# Nanobody mutations at a modelled interface with RimI

The starting design is a 116-residue nanobody (VHH) modelled against bacterial RimI, the acetylase of ribosomal protein S18.

Target sequence: MITTWFLQYQGPIQLLPILPENCLLMEATVASPELSQFLFTAVGNHWQWFSRLSWDYQQWLSYLSNESVRTWVLYQRGTPAGFIELNYHADSQQGPSVELKFFGLLPAFTGQGLGPKLLQAAIALGQQWLTGSTPDTIAGTSANVWVHTCSDDHPAALPTYQKAGFVIYRTSKDPADTPDNYAEAALCREYIYSRLAYFK

Starting design: EVQLVESGGGLVQAGGSLGLSCSASGLILSRNPNGWYRQAPGKQREFVARIVPPGRTFYADTVKGRFTISRDNAKNTVYLQMNSLKPEDTAVYYCSSLLFTGKTYWGQGTLVTVSS

Modelled complex:
């Protein structure tokens, strides 16, 4: 049984964070399967992200070339330290929304307080994407930023979102009736690093 | 360096129409929110219209139904079509682009004068 929680941000309007002097957050505006596969696997290995491990170059390129998919990379001292991926949804019934698809830090960059700043940035960027305004000018404007996580993700994922002001608005439960996908995706980190080092 | 350059301002009679354009260099307009603001003499700069990726638009109540914001991605240009102009629309019109860093770039402004 796989439980999936869908959470909507209900906290205060977020400002972009003040980053340490040696940090830079930049959008990756060129669709780069190499960059995104690296970030997904290097960060996701710590967070048990399995959903894209089987993607080939063309699947990555097709996904990243969509204008609804945007990626920001956090650098510390010129080195990739983490990333944010946001997805825009133009759902007609409830208006547009932005999904926080993935975010996180590479393991070497954890423990410095960068995680909360990166999550703050993701929320602020999503709100800005939906309203076209800075946080100080969007009072009274609705902005739906949301995230989902499941029972097979890292156990810290759900509490991290809840602590940041995300509130569960929907829960789904599905049978684990694709065990070959889960078994393959749950293969150890060694297999992931083998594929990362050999990117076709 | 980032530059936003407005054009199309001028003198027009009430009830008339005028089209403004804003060309950008040094940034990609289609990846950022873009807007038009205006400032009449002695007044604060006020919001007029905004377009956000991939194309959702917002308008001030005072211009809804008369003004249309649009964007041409191939020309990296944002437009403001102003119809049914009124003397109270007289202002310097500024183009803006809001970057993901929170920084807003502004053009130099173009004067629109609506005579009655």
């Amino acid at each position: 049984m796989i439980t999936t929680w869908f959470l909507q941000y209900q906290g205060p309007i977020q400002l972009l964070p003040i980053l340490p002097e040696n940090c830079l957050l930049m959008e990756a505006t060129v669709a780069s399967p190499e960059l995104s596969q690296f970030l997904f696997t290097a960060v996701g290995n710590h967070w048990q992200w399995f959903s894209r491990l089987s993607w080939d170059y063309q699947q990555w390129l097709s996904y990243l070339s969509n204008e609804s998919v945007r990626t920001w990379v956090l650098y510390q001292r010129g080195t990739p330290a983490g990333f944010i991926e946001l997805n825009y949804h133009a759902d007609s019934q409830q208006g547009p929304s932005v999904e926080l698809k993935f975010f996180g830090l590479l393991p070497a960059f954890t423990g410095q307080g960068l995680g909360p700043k990166l999550l703050q940035a993701a929320i602020a960027l999503g709100q800005q994407w939906l309203t076209g305004s800075t946080p100080d000018t969007i009072a009274g404007t609705s902005a739906n930023v949301w995230v989902h996580t499941c029972s097979d993700d890292h156990p810290a994922a759900l509490p991290t979102y809840q602590k940041a002001g995300f509130v569960i608005y929907r829960t789904s439960k599905d049978p684990a009736d694709t065990p070959d996908n889960y078994a393959e995706a749950a293969l150890c980190r060694e297999y992931i690093y083998s594929r990362l080092a050999y990117f076709k | 360096e980032v530059q936003l350059v407005e054009s199309g301002g001028g003198l027009v009679q009430a009830g008339g129409s005028l089209g403004l354009s804003c060309s950008a260099s040094g940034l990609i307009l289609s990846r950022n929110p873009n807007g038009w603001y205006r400032q009449a003499p002695g007044k604060q700069r006020e919001f007029v219209a905004r377009i956000v990726p991939p194309g959702r638009t917002f308008y001030a109540d005072t211009v809804k139904g008369r003004f249309t914001i649009s964007r041409d991605n191939a020309k990296n240009t944002v437009y403001l079509q102003m119809n049914s102009l009124k003397p109270e629309d007289t202002a310097v019109y500024y183009c803006s682009s809001l970057l993901f860093t929170g920084k807003t770039y502004w053009g130099q402004g173009t004067l629109v004068t609506v005579s009655s």

Numbering is sequential along each chain and follows no antibody scheme. All three of the binder's complementarity-determining regions (CDRs) reach the target. CDR1 meets target E27, T29 and R70, CDR2 lies along target W129 to G132, where a helix runs into a loop, and CDR3 places F100 against target W72 and L125.

Every structure and effect described here is computed, and no binding has been measured. Each candidate is made from the current lead, initially the starting design, and compared with it.

## R31P/L98F

In CDR1, R31 forms a salt bridge with target E27, rests on T29 and makes a backbone hydrogen bond to R70. In CDR3, L98 lies against target S133 and T134. Of the lead and this variant, the better predicted binder is the lead. The variant has no reliable pose. Losing the salt bridge may contribute, but the two mutations cannot be separated.

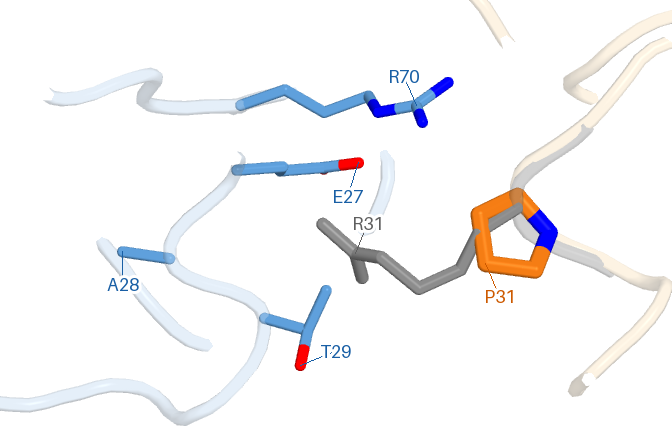
R31P overlaid on the lead's pose, with the old side chain gray, the new one orange and target E27, T29 and R70 blue. Here and below, any dashes link polar atoms that lie close in one sampled model; a bond that most other predictions lack is treated as absent in the text.

## P33V

CDR1 residue P33 sits against target G132. In the P33V variant, predicted binding is weaker than in the current lead. No dependable contacts emerge, but the rigid proline ring may help hold CDR1 in shape.

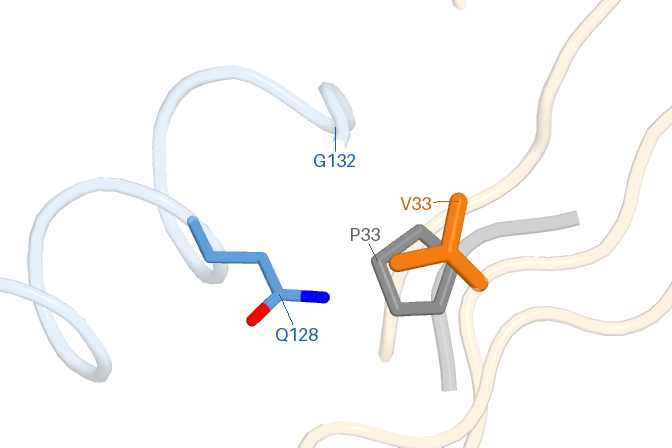
P33V beside target Q128 and G132.

## V52F

V52, in CDR2, only grazes target W129, T131 and G132. The computed effect of V52F is to lower affinity. The binder's placement becomes uncertain, possibly because there is too little room for an aromatic ring.

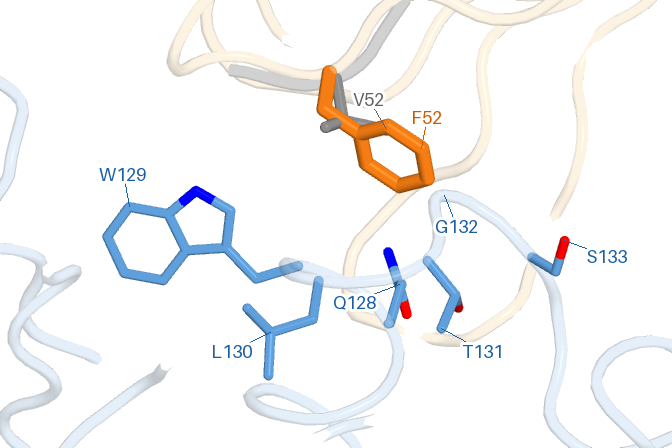
V52F overlaid on the lead's pose, near target W129 to G132.

## R50G

R50, in CDR2, hydrogen-bonds to the backbone of target T131 and G132 and leans on G132. For the modelled complex, R50G is an affinity-reducing change. No clear binding mode results. Arginine suits exposed backbone carbonyls, and removing its hydrogen-bond donors probably loosens the hold on this loop.

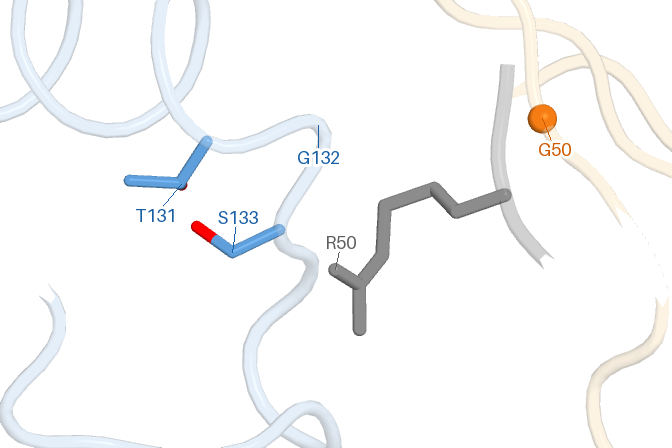
R50G with target T131, G132 and S133.

## L98G/T104D

In CDR3, L98 contacts target S133 and T134, while T104 has no steady partner. Introduced into the current lead, L98G/T104D is predicted to impair binding. The pose is unresolved, so lost packing, added flexibility and the new charge all remain possible causes.

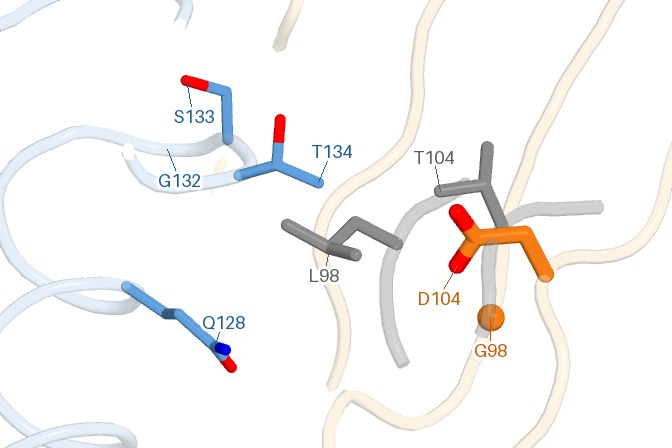
L98G/T104D with target Q128 and G132 to T134.

## R31I/R50F

This candidate replaces binder R31, which pairs with target E27, and binder R50, which bonds to the target backbone at T131 and G132. Between lead and variant, the prediction favors the lead. The variant cannot be placed with confidence. Neither hydrophobic side chain can reproduce those polar interactions, which plausibly explains the loss.

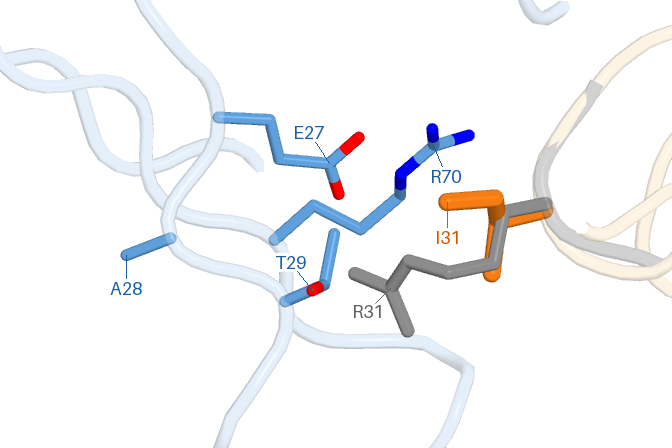
R31I overlaid on the lead's pose, near target E27, T29 and R70.

## R31F/R50Y

The same binder arginines, facing target E27 and the T131–G132 backbone, both become aromatic. In this variant, the modelled association is weaker than in the current lead. Its geometry is again uncertain. Tyrosine can donate a hydrogen bond, but the two rings probably cannot replace the arginines' charge and flexible reach.

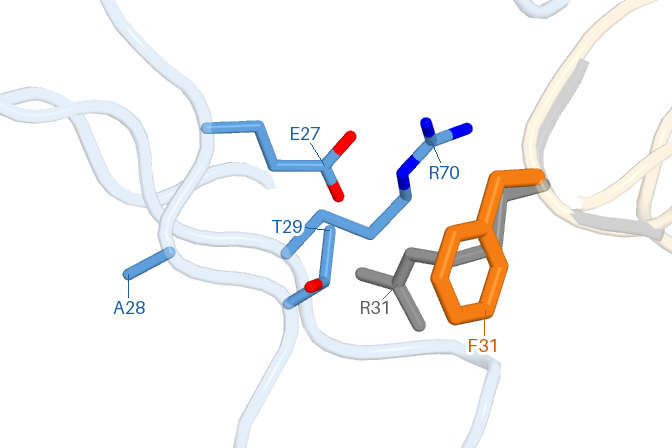
R31F overlaid on the lead's pose, near target E27, T29 and R70.

## R50T

A short polar residue replaces binder R50, the partner of target T131 and G132. What R50T does, by prediction, is lower affinity. No convincing pose is found. Threonine is probably too short to reach the target backbone, suggesting that polarity alone is insufficient.

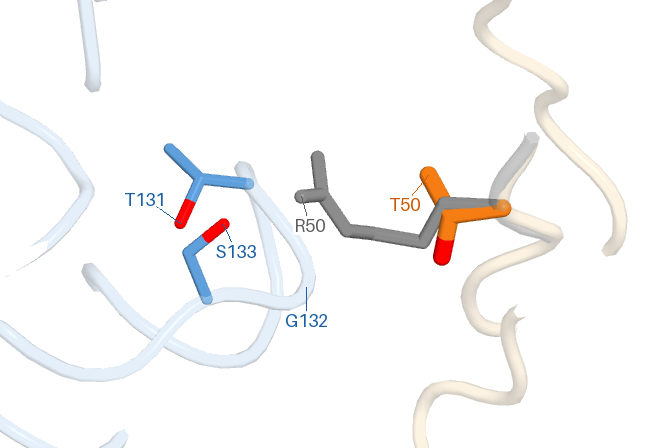
R50T overlaid on the lead's pose, near target T131 to S133.

## T101S/G102A

Both CDR3 residues lightly touch target L16, and G102 also brushes target T134. In the computed complex, T101S/G102A is an affinity-enhancing change, and it becomes the current lead. S101 skims target L16 and L25, A102 skims L16, and binder L98 loses its packing against target T134. These contacts do not explain the gain, though alanine may stiffen the loop.

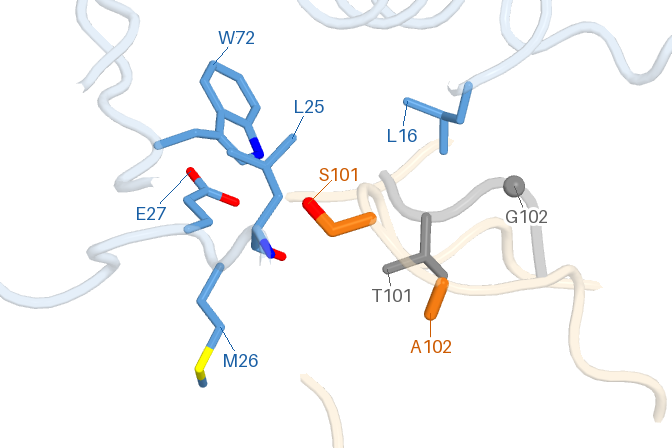
T101S/G102A with target L16, L25 to E27 and W72.

## S30R

S30, in CDR1, makes no consistent contact with the target. Swapped into the current lead, S30R boosts predicted binding and is carried forward. The arginine lies against target E67 and forms a salt bridge with it. Its length and positive charge apparently recruit an acidic residue beyond the reach of serine.

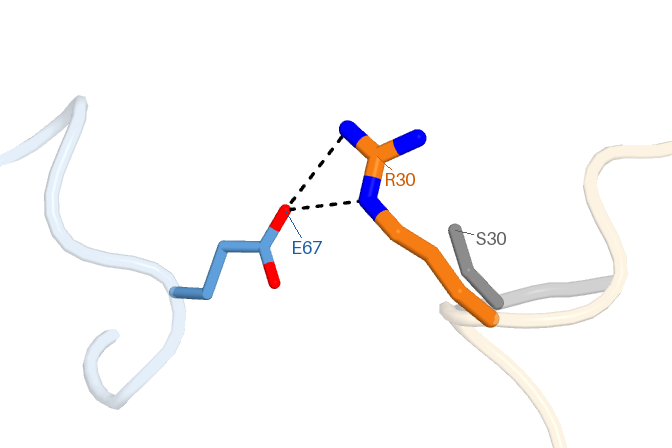
S30R with target E67.

## P54F

CDR2 residue P54 rests on target Y88. Of the lead and the P54F variant, the better predicted binder is the variant, which takes over as lead. F54 keeps target Y88 and adds E67 and W129. Elsewhere, binder V52 gains packing against target L130, while binder R31 loses packing against target T29 and R70. The broad ring probably covers this partly aromatic patch better than proline does.

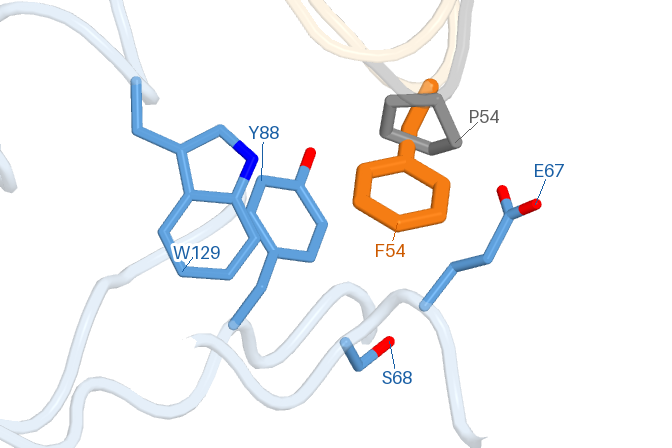
P54F with target E67, S68, Y88 and W129.

## R31K/V52W

Binder R31 still bonds with target E27 and R70, and binder V52 now nestles against target L130 and T131. In the R31K/V52W variant, binding is predicted to be far weaker than in the current lead. There is no trustworthy pose. Lysine preserves the charge, so crowding by tryptophan is a reasonable suspect, consistent with V52F, but neither mutation is isolated.

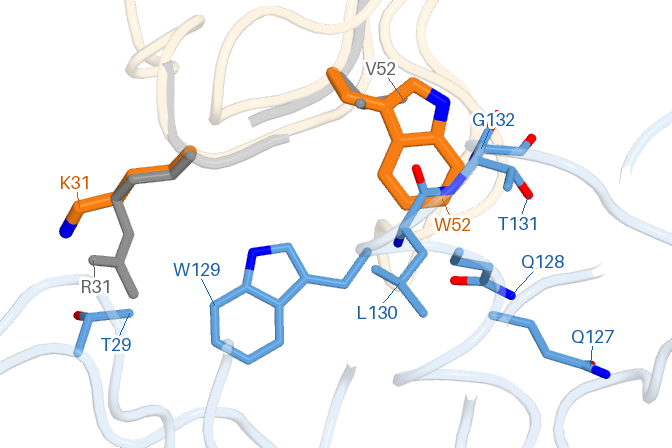
R31K/V52W overlaid on the lead's pose, near target T29 and Q127 to G132.

## R50H

In the current lead, R50 bonds to the backbone of target T131 and contacts G132. The modelled effect of R50H is to lower affinity sharply. The binder has no well-defined position. Histidine is shorter and mostly uncharged at neutral pH, so, like glycine and threonine, it probably lacks the reach and charge this site favors.

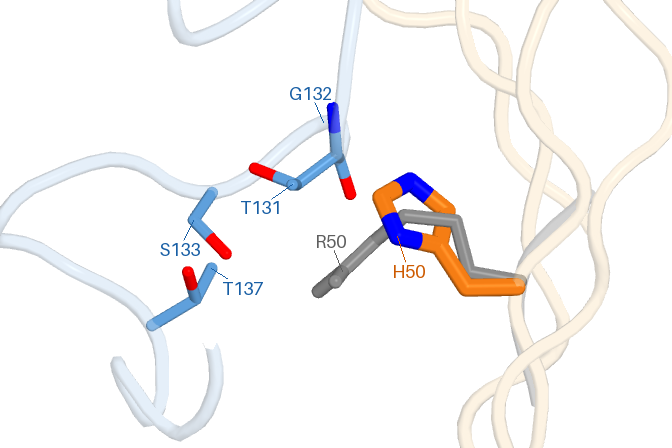
R50H overlaid on the lead's pose, near target T131, G132 and T137.

## I28T/L98Y

I28, in CDR1, has no stable target contact, and L98, in CDR3, now lies against target Q128. For the predicted complex, I28T/L98Y is roughly affinity-neutral, and the lead is unchanged. T28 also lacks a partner. Y98 contacts target Q128 and T134, while binder A102 loses contact with target L16, so gains and losses may cancel.

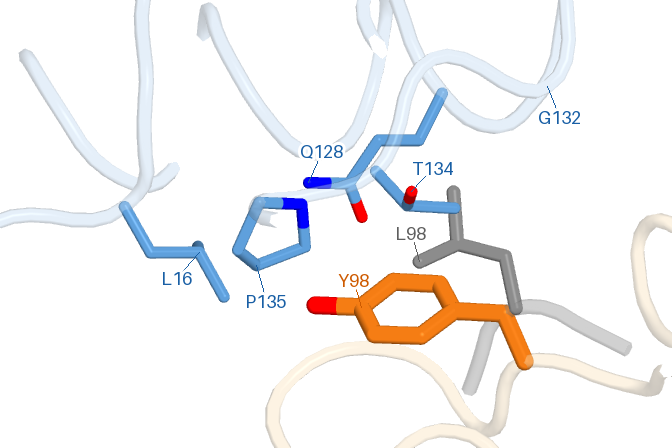
L98Y with target L16, Q128 and T134.

## N32V/R50H

N32, in CDR1, makes only glancing contact with target R70, while binder R50 engages target T131 and G132. Placed in the current lead, N32V/R50H severely impairs computed binding. No pose is dependable. R50H alone causes a large predicted loss and could account for this one, leaving the effect of N32V unknown.

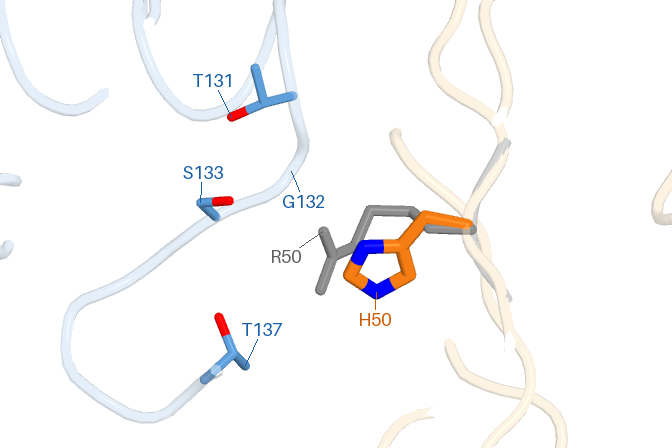
R50H from this pair overlaid on the lead's pose, near target T131, G132 and T137.

## L98Y/L99I

In CDR3, L98 rests on target Q128, which L99 just brushes. Of the lead and this variant, the variant is expected to bind better, and it becomes the current lead. Y98 adds a hydrogen bond to target Q128, while I99 has no steady contact. Binder S101 gains a hydrogen bond to the backbone of target L25, binder R31 regains packing against target R70, and binder A102 loses target L16. Because L98Y brings no clear gain alongside I28T, I99 may help position the loop, although it is never tested alone.

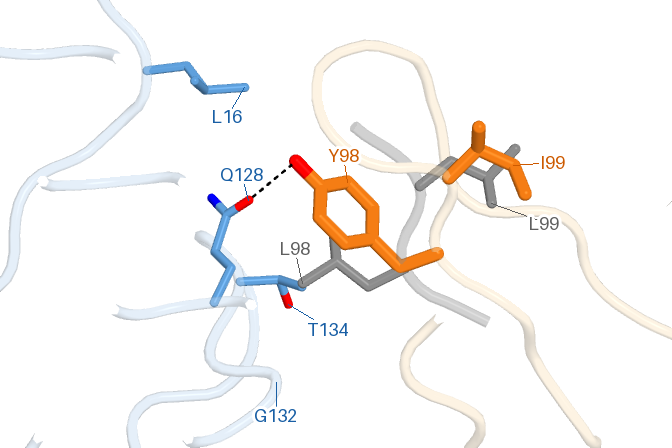
L98Y/L99I with target L16, Q128, G132 and T134.

## R50S/R56W

In CDR2, R50 now hydrogen-bonds to target T137 as well as the T131 backbone. R56 touches target P96 and bonds to the L130 backbone. In the R50S/R56W variant, the predicted interaction is much weaker than in the current lead. Its contacts cannot be assigned. The result fits the earlier sensitivity of R50, so it says little about R56 itself.

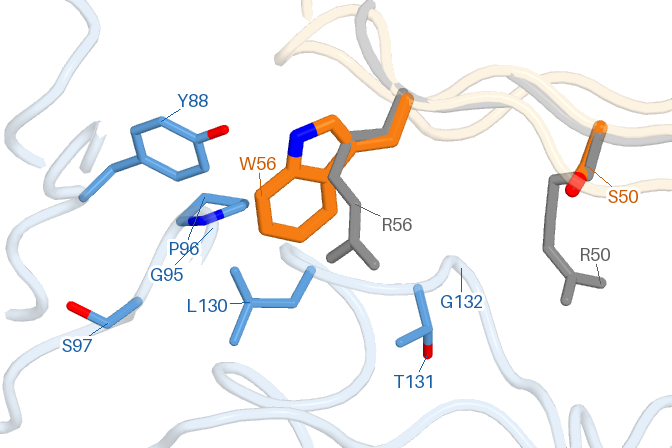
R50S/R56W overlaid on the lead's pose, near target Y88, P96 and L130 to G132.

## R31E/S101I

Binder R31 pairs with target E27 while lying close to the like-charged R70, and binder S101 bonds to the backbone of target L25. The predicted effect of R31E/S101I is to lower affinity greatly. No reliable arrangement emerges. Glutamate might suit target R70 but would probably repel E27, and isoleucine lacks serine's hydroxyl, so either mutation could be responsible.

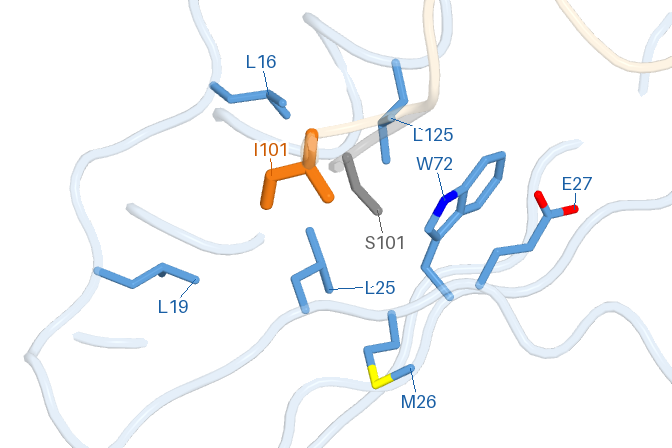
S101I overlaid on the lead's pose, near target L16, L25, W72 and L125.

## The final design

The best design overall carries S30R/P54F/L98Y/L99I/T101S/G102A. It is predicted to bind far better than the starting design, and its interface is modelled with confidence.

Final sequence: EVQLVESGGGLVQAGGSLGLSCSASGLILRRNPNGWYRQAPGKQREFVARIVPFGRTFYADTVKGRFTISRDNAKNTVYLQMNSLKPEDTAVYYCSSYIFSAKTYWGQGTLVTVSS

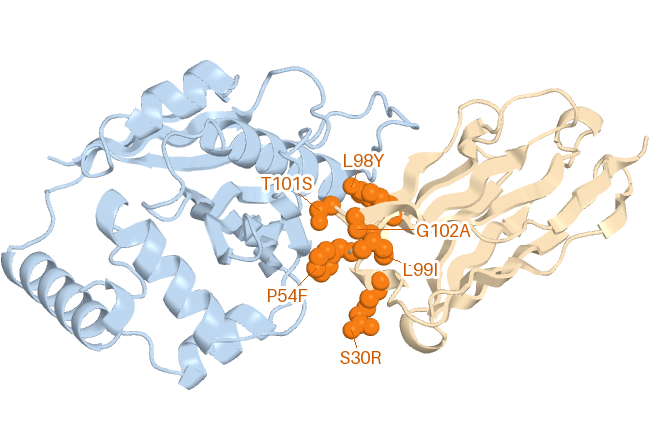
The final complex, with the target pale blue, the binder pale orange and side chains that differ from the start as orange spheres.

## What RimI wants from a binder

The predictions favor a binder that grips target Q128 to G132, where the helix ends. The clearest preference is for arginine at binder position 50, which reaches the target's T131 backbone and T137. Every candidate replacing it fares worse. Nearby, the predictions favor proline at binder position 33, a compact valine at 52 and an aromatic ring at 54 against target Y88 and W129.

Around this core, the favored design pairs binder R30 and R31 with target E67 and E27, although R31 is never mutated alone. In CDR3, hydroxyl-bearing Y98 and S101 bond to target Q128 and the L25 backbone, in a loop that also carries I99 and A102. Binder F100 covers target R70, W72, L125, Q128 and W129, and binder Y37, P53, R56 and F58 add further contacts, but their individual importance is untested.

The predictions argue against shortening R50, replacing P33 with valine, putting bulky rings at position 52 and, less certainly, removing or reversing the charge at position 31. They favor keeping the existing polar anchors while adding complementary charge, aromatic packing and hydrogen bonds around them.